# Nanobody design against CRISPR-associated endoribonuclease Cas2

Target, Cas2 from Aquificota: MKYVVAYDISETPVRVKVSRLLSRYGFRIQLSVFYLPDISEAEVDALYRNIKKLVNPRTDRVFFYPIQQVDIFEGYPFESPEVLLL

Starting nanobody, numbered sequentially along the chain: QVQLQESGGGLVQAGGSLRLSCAASGTIDDIDNMGWYRQAPGKERELVAGISGLGTALYADSVKGRFTISRDNAKNTVYLQMNSLKPEDTAVYYCAVGGLGTGGDDYDKFYWGQGTQVTVSS

Structure prediction before any mutation:
């Protein structure tokens, strides 16, 4: 199955943990957006439960979107090593 | 800091094969996604292949079935096996590691190698 996961997480340590969990199964395609190109329903459920334990529902949002495909990875340029995102 | 060293580029005839390697070194506690990008003269840098932390691969449509990405986590190394090469595959190929933070608020930084030239003659 294919998913897009988008999040808005206030606390940096939580945000880092969530991005690391998502990076196990998929790829960052925008700052807070991951594409999961090949994930099972059981893995999505486990991932959702693990993320839910980490986030604060008062300040944080995490959405899982089942999708058909992502057609392109252009439009948001990746930075070169000599240009750092701060 | 992360340093990336690509190798394996060169000149090859159409239909031939090359294997690119990229070794990551430096202060790395967690390696997220690794991948290969390419840039032909006058074109934007484009994704060729990516590999997730657990080994899920993603390919550009133009290389599916011809290229295979793999990783060796013990060596922090990513590979790109390129078969059935075409002149349109001619580009500088860049290794990349993305989604890696150094701590603090900078969790979307990418590290790039210097690139390795691949030239496919007709």
């Amino acid at each position: 199955m294919k998913y897009v996961v988008a999040y808005d997480i206030s606390e940096t340590p939580v945000r880092v943990k969530v991005s690391r969990l998502l990076s196990r199964y998929g790829f960052r395609i925008q700052l807070s957006v991951f594409y999961l190109p090949d994930i099972s329903e059981a893995e999505v459920d486990a991932l959702y439960r693990n993320i839910k334990k980490l986030v604060n529902p008062r300040t944080d949002r995490v959405f899982f979107y089942p999708i058909q495909q992502v057609d392109i990875f252009e439009g948001y340029p990746f930075e070169s090593p000599e240009v750092l995102l701060l | 800091q992360v340093q990336l060293q690509e190798s394996g580029g060169g000149l090859v005839q159409a239909g031939g094969s090359l294997r690119l390697s990229c070794a990551a070194s430096g202060t790395i506690d967690d390696i997220d996604n690794m991948g290969w990008y390419r840039q032909a003269p006058g074109k934007e840098r484009e994704l060729v292949a990516g590999i997730s932390g657990l080994g899920t691969a993603l390919y550009a449509d133009s290389v599916k079935g011809r290229f295979t990405i793999s990783r060796d986590n013990a060596k922090n190394t990513v590979y790109l096996q390129m078969n059935s090469l075409k002149p349109e595959d001619t580009a500088v190929y860049y290794c990349a590691v993305g989604g890696l933070g150094t701590g603090g608020d900078d969790y979307d930084k990418f590290y790039w190698g210097q690139g390795t030239q691949v030239t496919v003659s007709s």

All structures and binding effects here were predicted by computation, and none is an experimental finding.

## 1. D30Q, F110Y and Y111F

Binder D30 in CDR1 formed a salt bridge with target R20, while F110 and Y111 in CDR3 had no lasting contacts. The predicted verdict was essentially unchanged binding relative to the parent (the best design so far), which was kept. Q30 lost the bridge, Y110 met target F78, and F111 stayed free. Loss and gain may have cancelled.

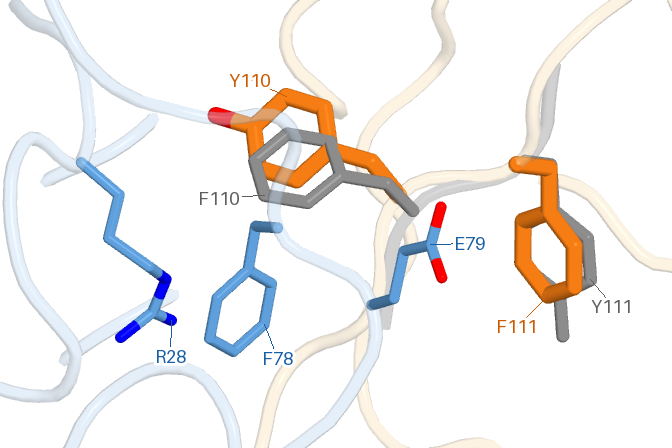
F110Y and Y111F near target R28, F78 and E79, with old side chains gray, new ones orange and target residues blue. Each close-up shows one of several predicted models, with close polar atoms joined by dashes; the discussion ignores those that don't recur across predictions.

## 2. N33Q

Binder N33 in CDR1 hydrogen-bonded to the backbone of target S23 and G26 and lay against F27. Carrying N33Q, the binder roughly matched the parent in predicted binding and was not adopted. The longer amide kept F27 but bonded to the target's R28 backbone instead, apparently an even trade.

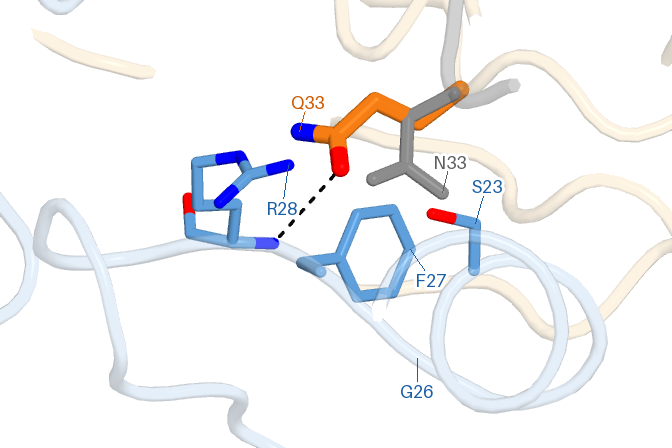
N33Q with target S23, G26, F27 and R28.

## 3. D32N

Binder D32 in CDR1 rested against target S23. The D32N variant was predicted to perform on par with the parent, which stayed. N32 had no stable contact, suggesting that the aspartate's charge and its contact with the serine contributed little.

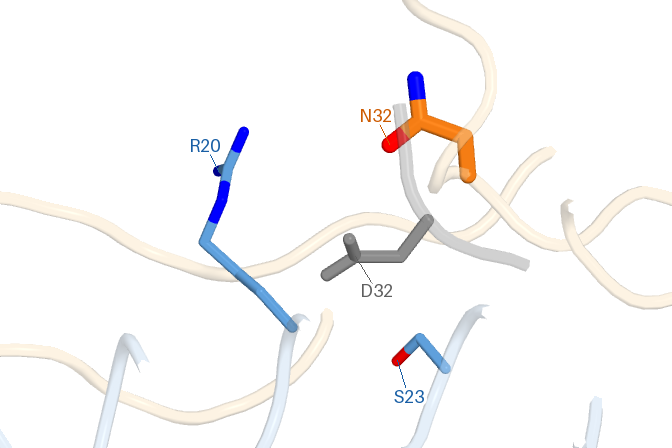
D32N with target R20 and S23.

## 4. G53T

Binder G53 in CDR2 shared a backbone hydrogen bond with target S23. Next to the parent, G53T was expected to bind about equally well, and it was set aside. That bond, which needs no particular side chain, survived. Binder D32 gained a hydrogen bond to target S23 while binder S52 left target F27, possibly balancing out.

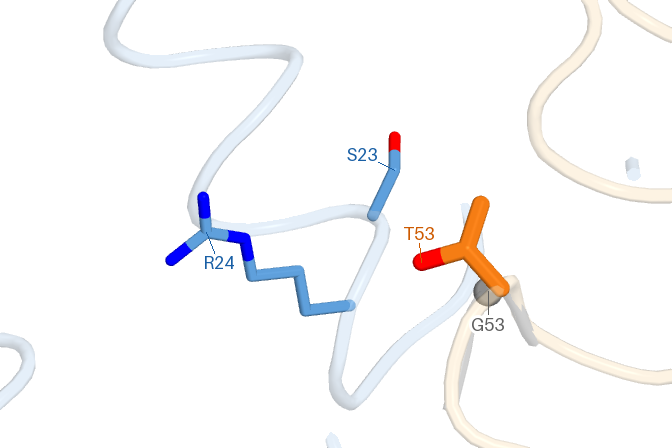
G53T with target S23 and R24.

## 5. D32P, L58F and Y107R

Binder D32 touched target S23, L58 in CDR2 lay against target F27 and F73, and Y107 in CDR3 grazed target R15, V16 and L31. The variant was predicted to be a poorer binder and was dropped. It could not be placed reliably on the target. Proline may have strained CDR1, or arginine been repelled by target R15, but neither was tested alone.

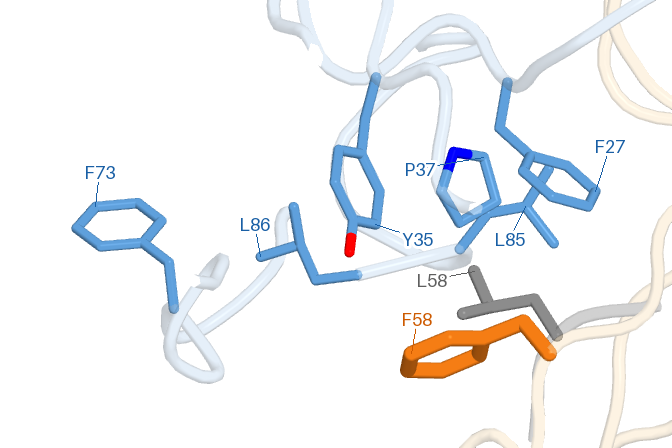
L58F with target F27, Y35, P37 and F73.

## 6. D32S

This step again replaced binder D32, the neighbor of target S23. Variant and parent were computed to bind about the same, so the parent remained. The small serine only brushed S23, another hint that aspartate did little here.

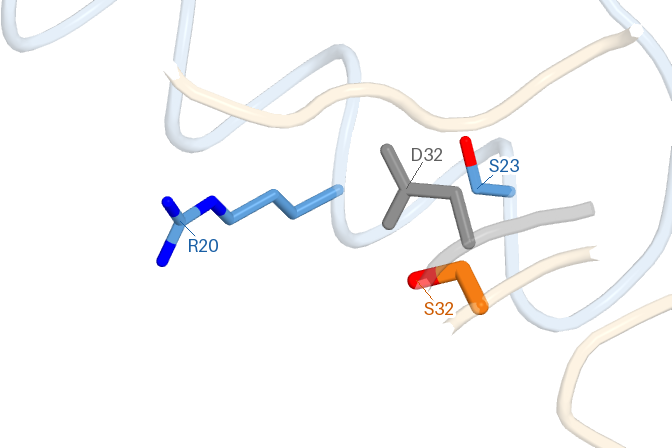
D32S with target R20 and S23.

## 7. D32E, G53T, L100R and F110D

Binder D32 and G53 both contacted target S23, while L100 and F110 in CDR3 had no consistent partner. The predicted verdict was greatly improved binding, and this variant became the parent.

As the binder shifted, E32 kept S23 and formed a salt bridge with target R28, plausibly because glutamate reaches farther than aspartate. T53 added packing and hydrogen bonding to target S23. R100 lay against target V16, though near the like-charged R20, and D110 skimmed target L84. The new bridge was an appealing explanation, but only G53T had been tried alone, without benefit, so credit could not be assigned.

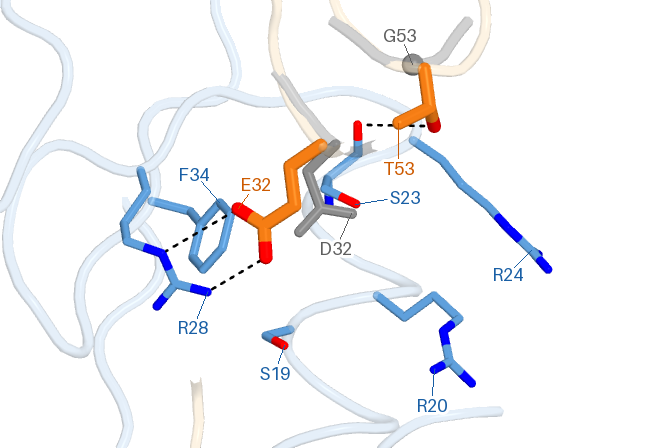
D32E and G53T with target S19, R20, S23, R24, R28 and F34.

## 8. E32D, L54R and L58K

Binder E32 paired with target R28 and touched S23. L54 in CDR2 lay against target R24 and Y25, sharing a backbone hydrogen bond with R24, and L58 now sat on target F27 and Y35. With these replacements, the modelled interaction was far weaker than the parent's, and they were discarded. No dependable binding geometry emerged. The shorter acid may have missed R28, and positive charges probably suited this aromatic, arginine-flanked surface poorly.

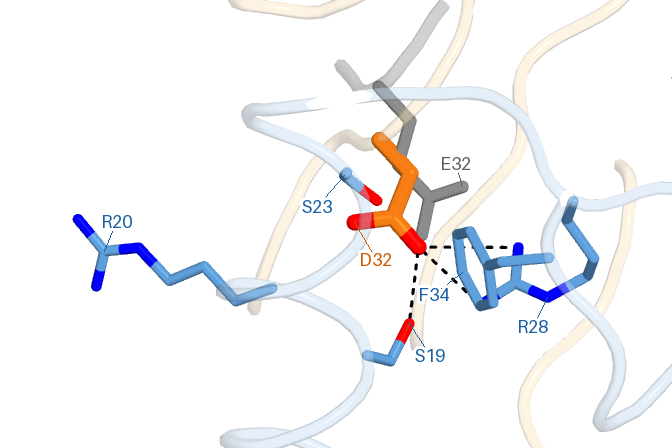
E32D with target S19, R20, S23, R28 and F34.

## 9. N33W, L54F, L58V and D106H

Binder N33 touched target F27, L54 target R24 and Y25, and L58 target F27 and Y35. D106 in CDR3 hydrogen-bonded to target Y7 and S19, leaned on R15 and formed a salt bridge with R28. The variant performed far worse than the parent in prediction and was rejected. Its placement was uncertain, so crowding by the larger rings and loss of the acid remained only possible causes.

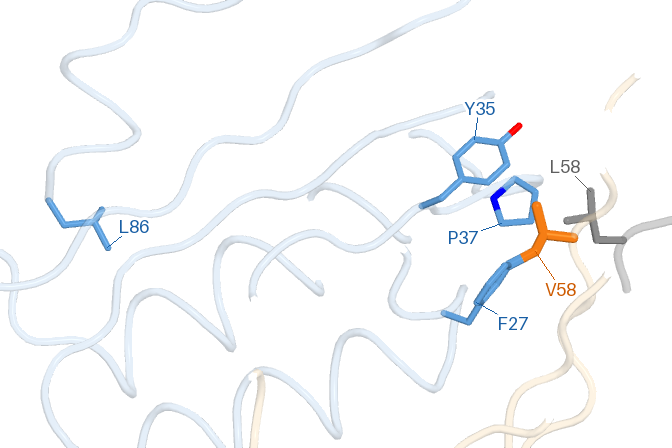
L58V with target F27, Y35, P37 and L86.

## 10. N33Q

In this parent, binder N33 touched target F27 but lacked its original hydrogen bonds. Next to the parent, N33Q was predicted to bind better, and it was carried forward. Q33 lay against target F27 and R28 and hydrogen-bonded to the R28 backbone. The replacement had been neutral in step 2, and probably helped now because it added a bond without surrendering any.

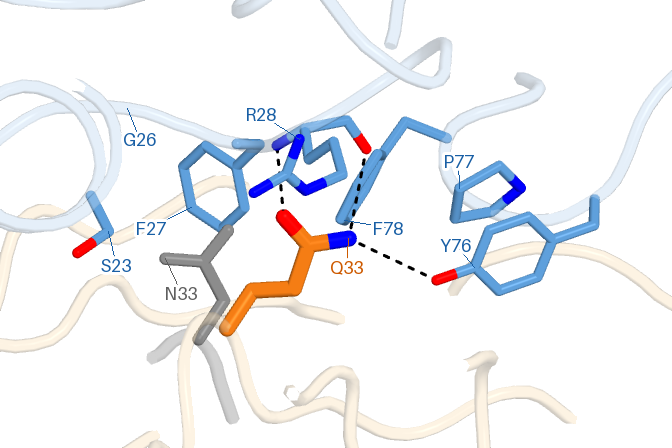
N33Q with target S23, G26, F27, R28 and F78.

## 11. T56V

Binder T56 in CDR2 rested on target Y25 and P37. T56V was predicted to be on par with the parent and was not taken up. Valine, similar in shape, kept both contacts, suggesting that the hydroxyl mattered little against these rings.

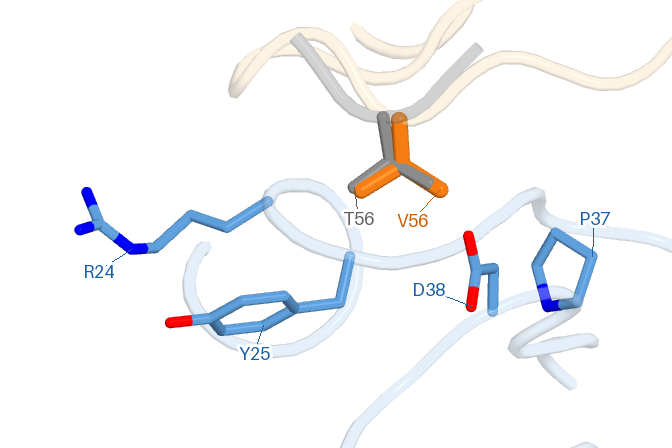
T56V with target R24, Y25, P37 and D38.

## 12. L54G, T56V and K109Y

Binder L54 contacted target R24 and Y25, T56 touched target Y25 and P37, and K109 in CDR3 had no regular partner. The variant was computed to bind tighter and became the parent.

G54 gave up the side-chain packing but kept the backbone bond to target R24. V56 retained its contacts, and Y109 just reached target E82. Binder S52 moved from target Y25 to G26, and T53 lost its packing against target S23. Since T56V alone had been neutral, the gain may have involved a more flexible CDR2 or one less positive charge, though the contacts did not clearly explain it.

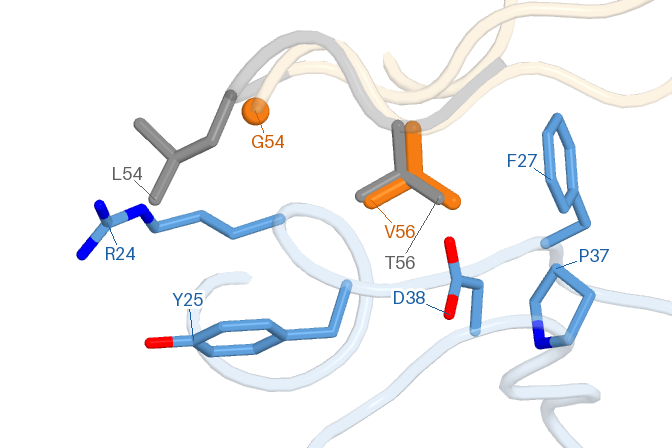
T56V and L54G with target R24, Y25, F27, P37 and D38.

## 13. L58F, A96P and D106I

Binder L58 touched target F27, A96 had no target partner, and D106 now formed a salt bridge with target R15. The predicted verdict was sharply reduced binding, so the parent stood. F58 kept F27, P96 stayed out of contact, and I106 moved to target R28 and L31, while binder Y107 lost R28. Proline may have distorted the base of CDR3, compounding the loss of the bridge.

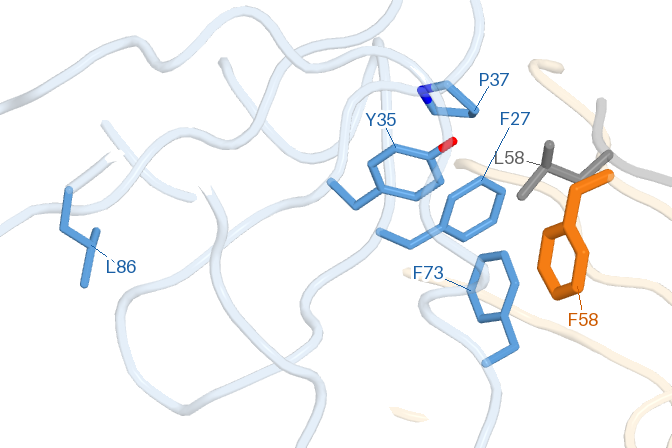
L58F with target F27, Y35, P37 and F73.

## 14. G50D, L58M, G98H and D106T

Binder G50 in CDR2 lightly touched target F27, L58 lay against the same ring, G98 in CDR3 was free, and D106 paired with target R15. The variant's modelled interaction was much weaker than the parent's, and it was abandoned. No trustworthy complex was obtained. An acid beside F27, or added bulk at either glycine, could have been responsible.

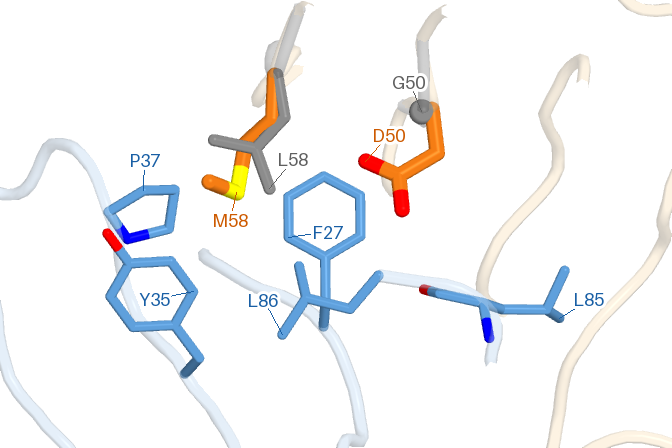
L58M and G50D with target F27, Y35 and P37, the variant overlaid on the parent's pose.

## 15. D108V

Binder D108 in CDR3 had no persistent target contact. D108V was predicted to perform about as well as the parent, which was retained. V108 settled against target R28 and L31, but binder Y107 lost R28, so one contact seemingly substituted for another.

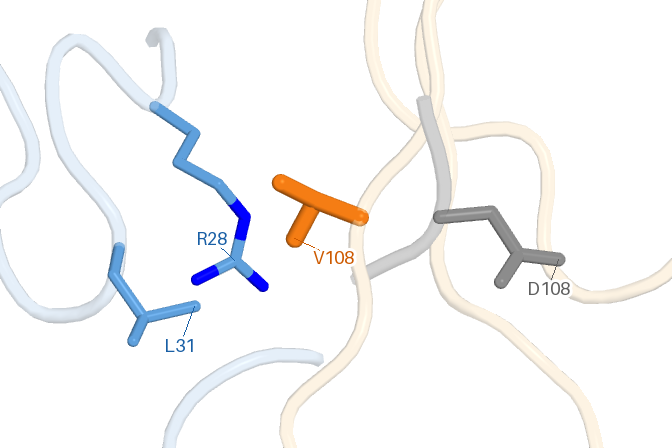
D108V with target R28 and L31.

## 16. G103D

Binder G103 in CDR3 did not engage the target. Next to the parent, G103D was expected to bind equally well, and it was left out. D103 also found no partner, so its charge probably lay too far away to matter.

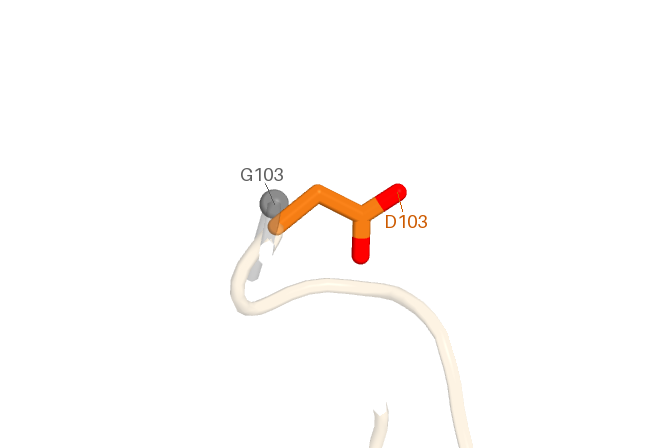
G103D, with no target residue near enough to be drawn.

## 17. V56T, D106T, Y109F and D110S

Binder V56 touched target Y25 and P37, D106 paired with target R15, Y109 grazed target E82, and D110 was free. The variant was predicted to be roughly level with the parent, which remained. T56 kept only P37, F109 met target R28, and T106 and S110 had no steady partners. Binder D105 took over the R15 salt bridge, and Y107 gained a hydrogen bond to target S19 and contact with L31, which may have offset the loss of D106.

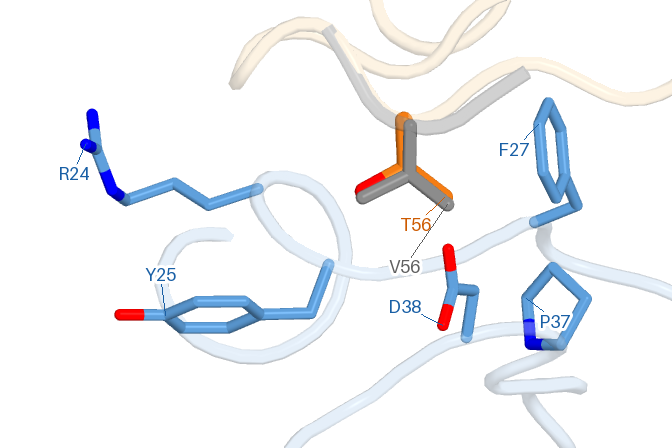
V56T with target R24, Y25, F27, P37 and D38.

## Final design and the target's preferences

The best design came from step 12 and carried D32E, N33Q, G53T, L54G, T56V, L100R, K109Y and F110D. Its interface was modelled with confidence, and its predicted binding far exceeded that of the start.

Final sequence: QVQLQESGGGLVQAGGSLRLSCAASGTIDDIEQMGWYRQAPGKERELVAGISTGGVALYADSVKGRFTISRDNAKNTVYLQMNSLKPEDTAVYYCAVGGRGTGGDDYDYDYWGQGTQVTVSS

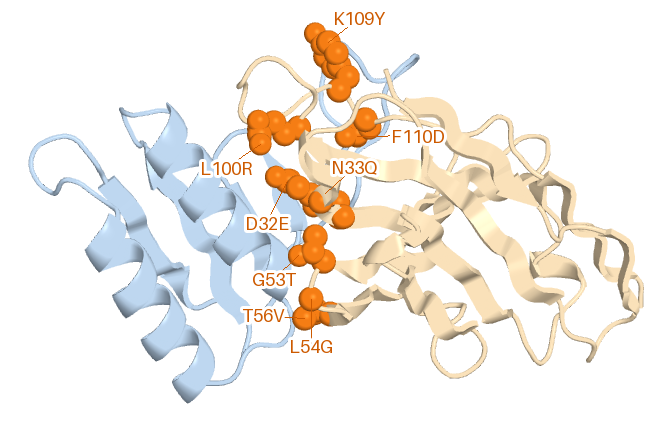
The final complex, with the target pale blue, the binder pale orange and side chains differing from the start as orange spheres.

The predictions favored acids facing the target's arginines: binder D30 at R20, E32 at R28 and D106 at R15. The bridge from D30 appeared expendable in one combination, and D105 could apparently stand in for D106. Glutamine suited binder position 33, reaching the target's R28 backbone. In CDR3, R100 and Y107 supplied packing against target V16 and R28.

In CDR2, the favored design used S52, T53 and G54 to hydrogen-bond to the backbone of target S23 and R24. Valine or threonine served at binder position 56 beside target P37, and leucine at 58 covered target F27.

Every variant that replaced binder L58 had poorer predicted binding, although all carried other changes. With the same caveat, the predictions argued against proline at binder positions 32 and 96, arginine or an aromatic ring at 54, tryptophan at 33, arginine at 107, and larger residues in place of G50 and G98.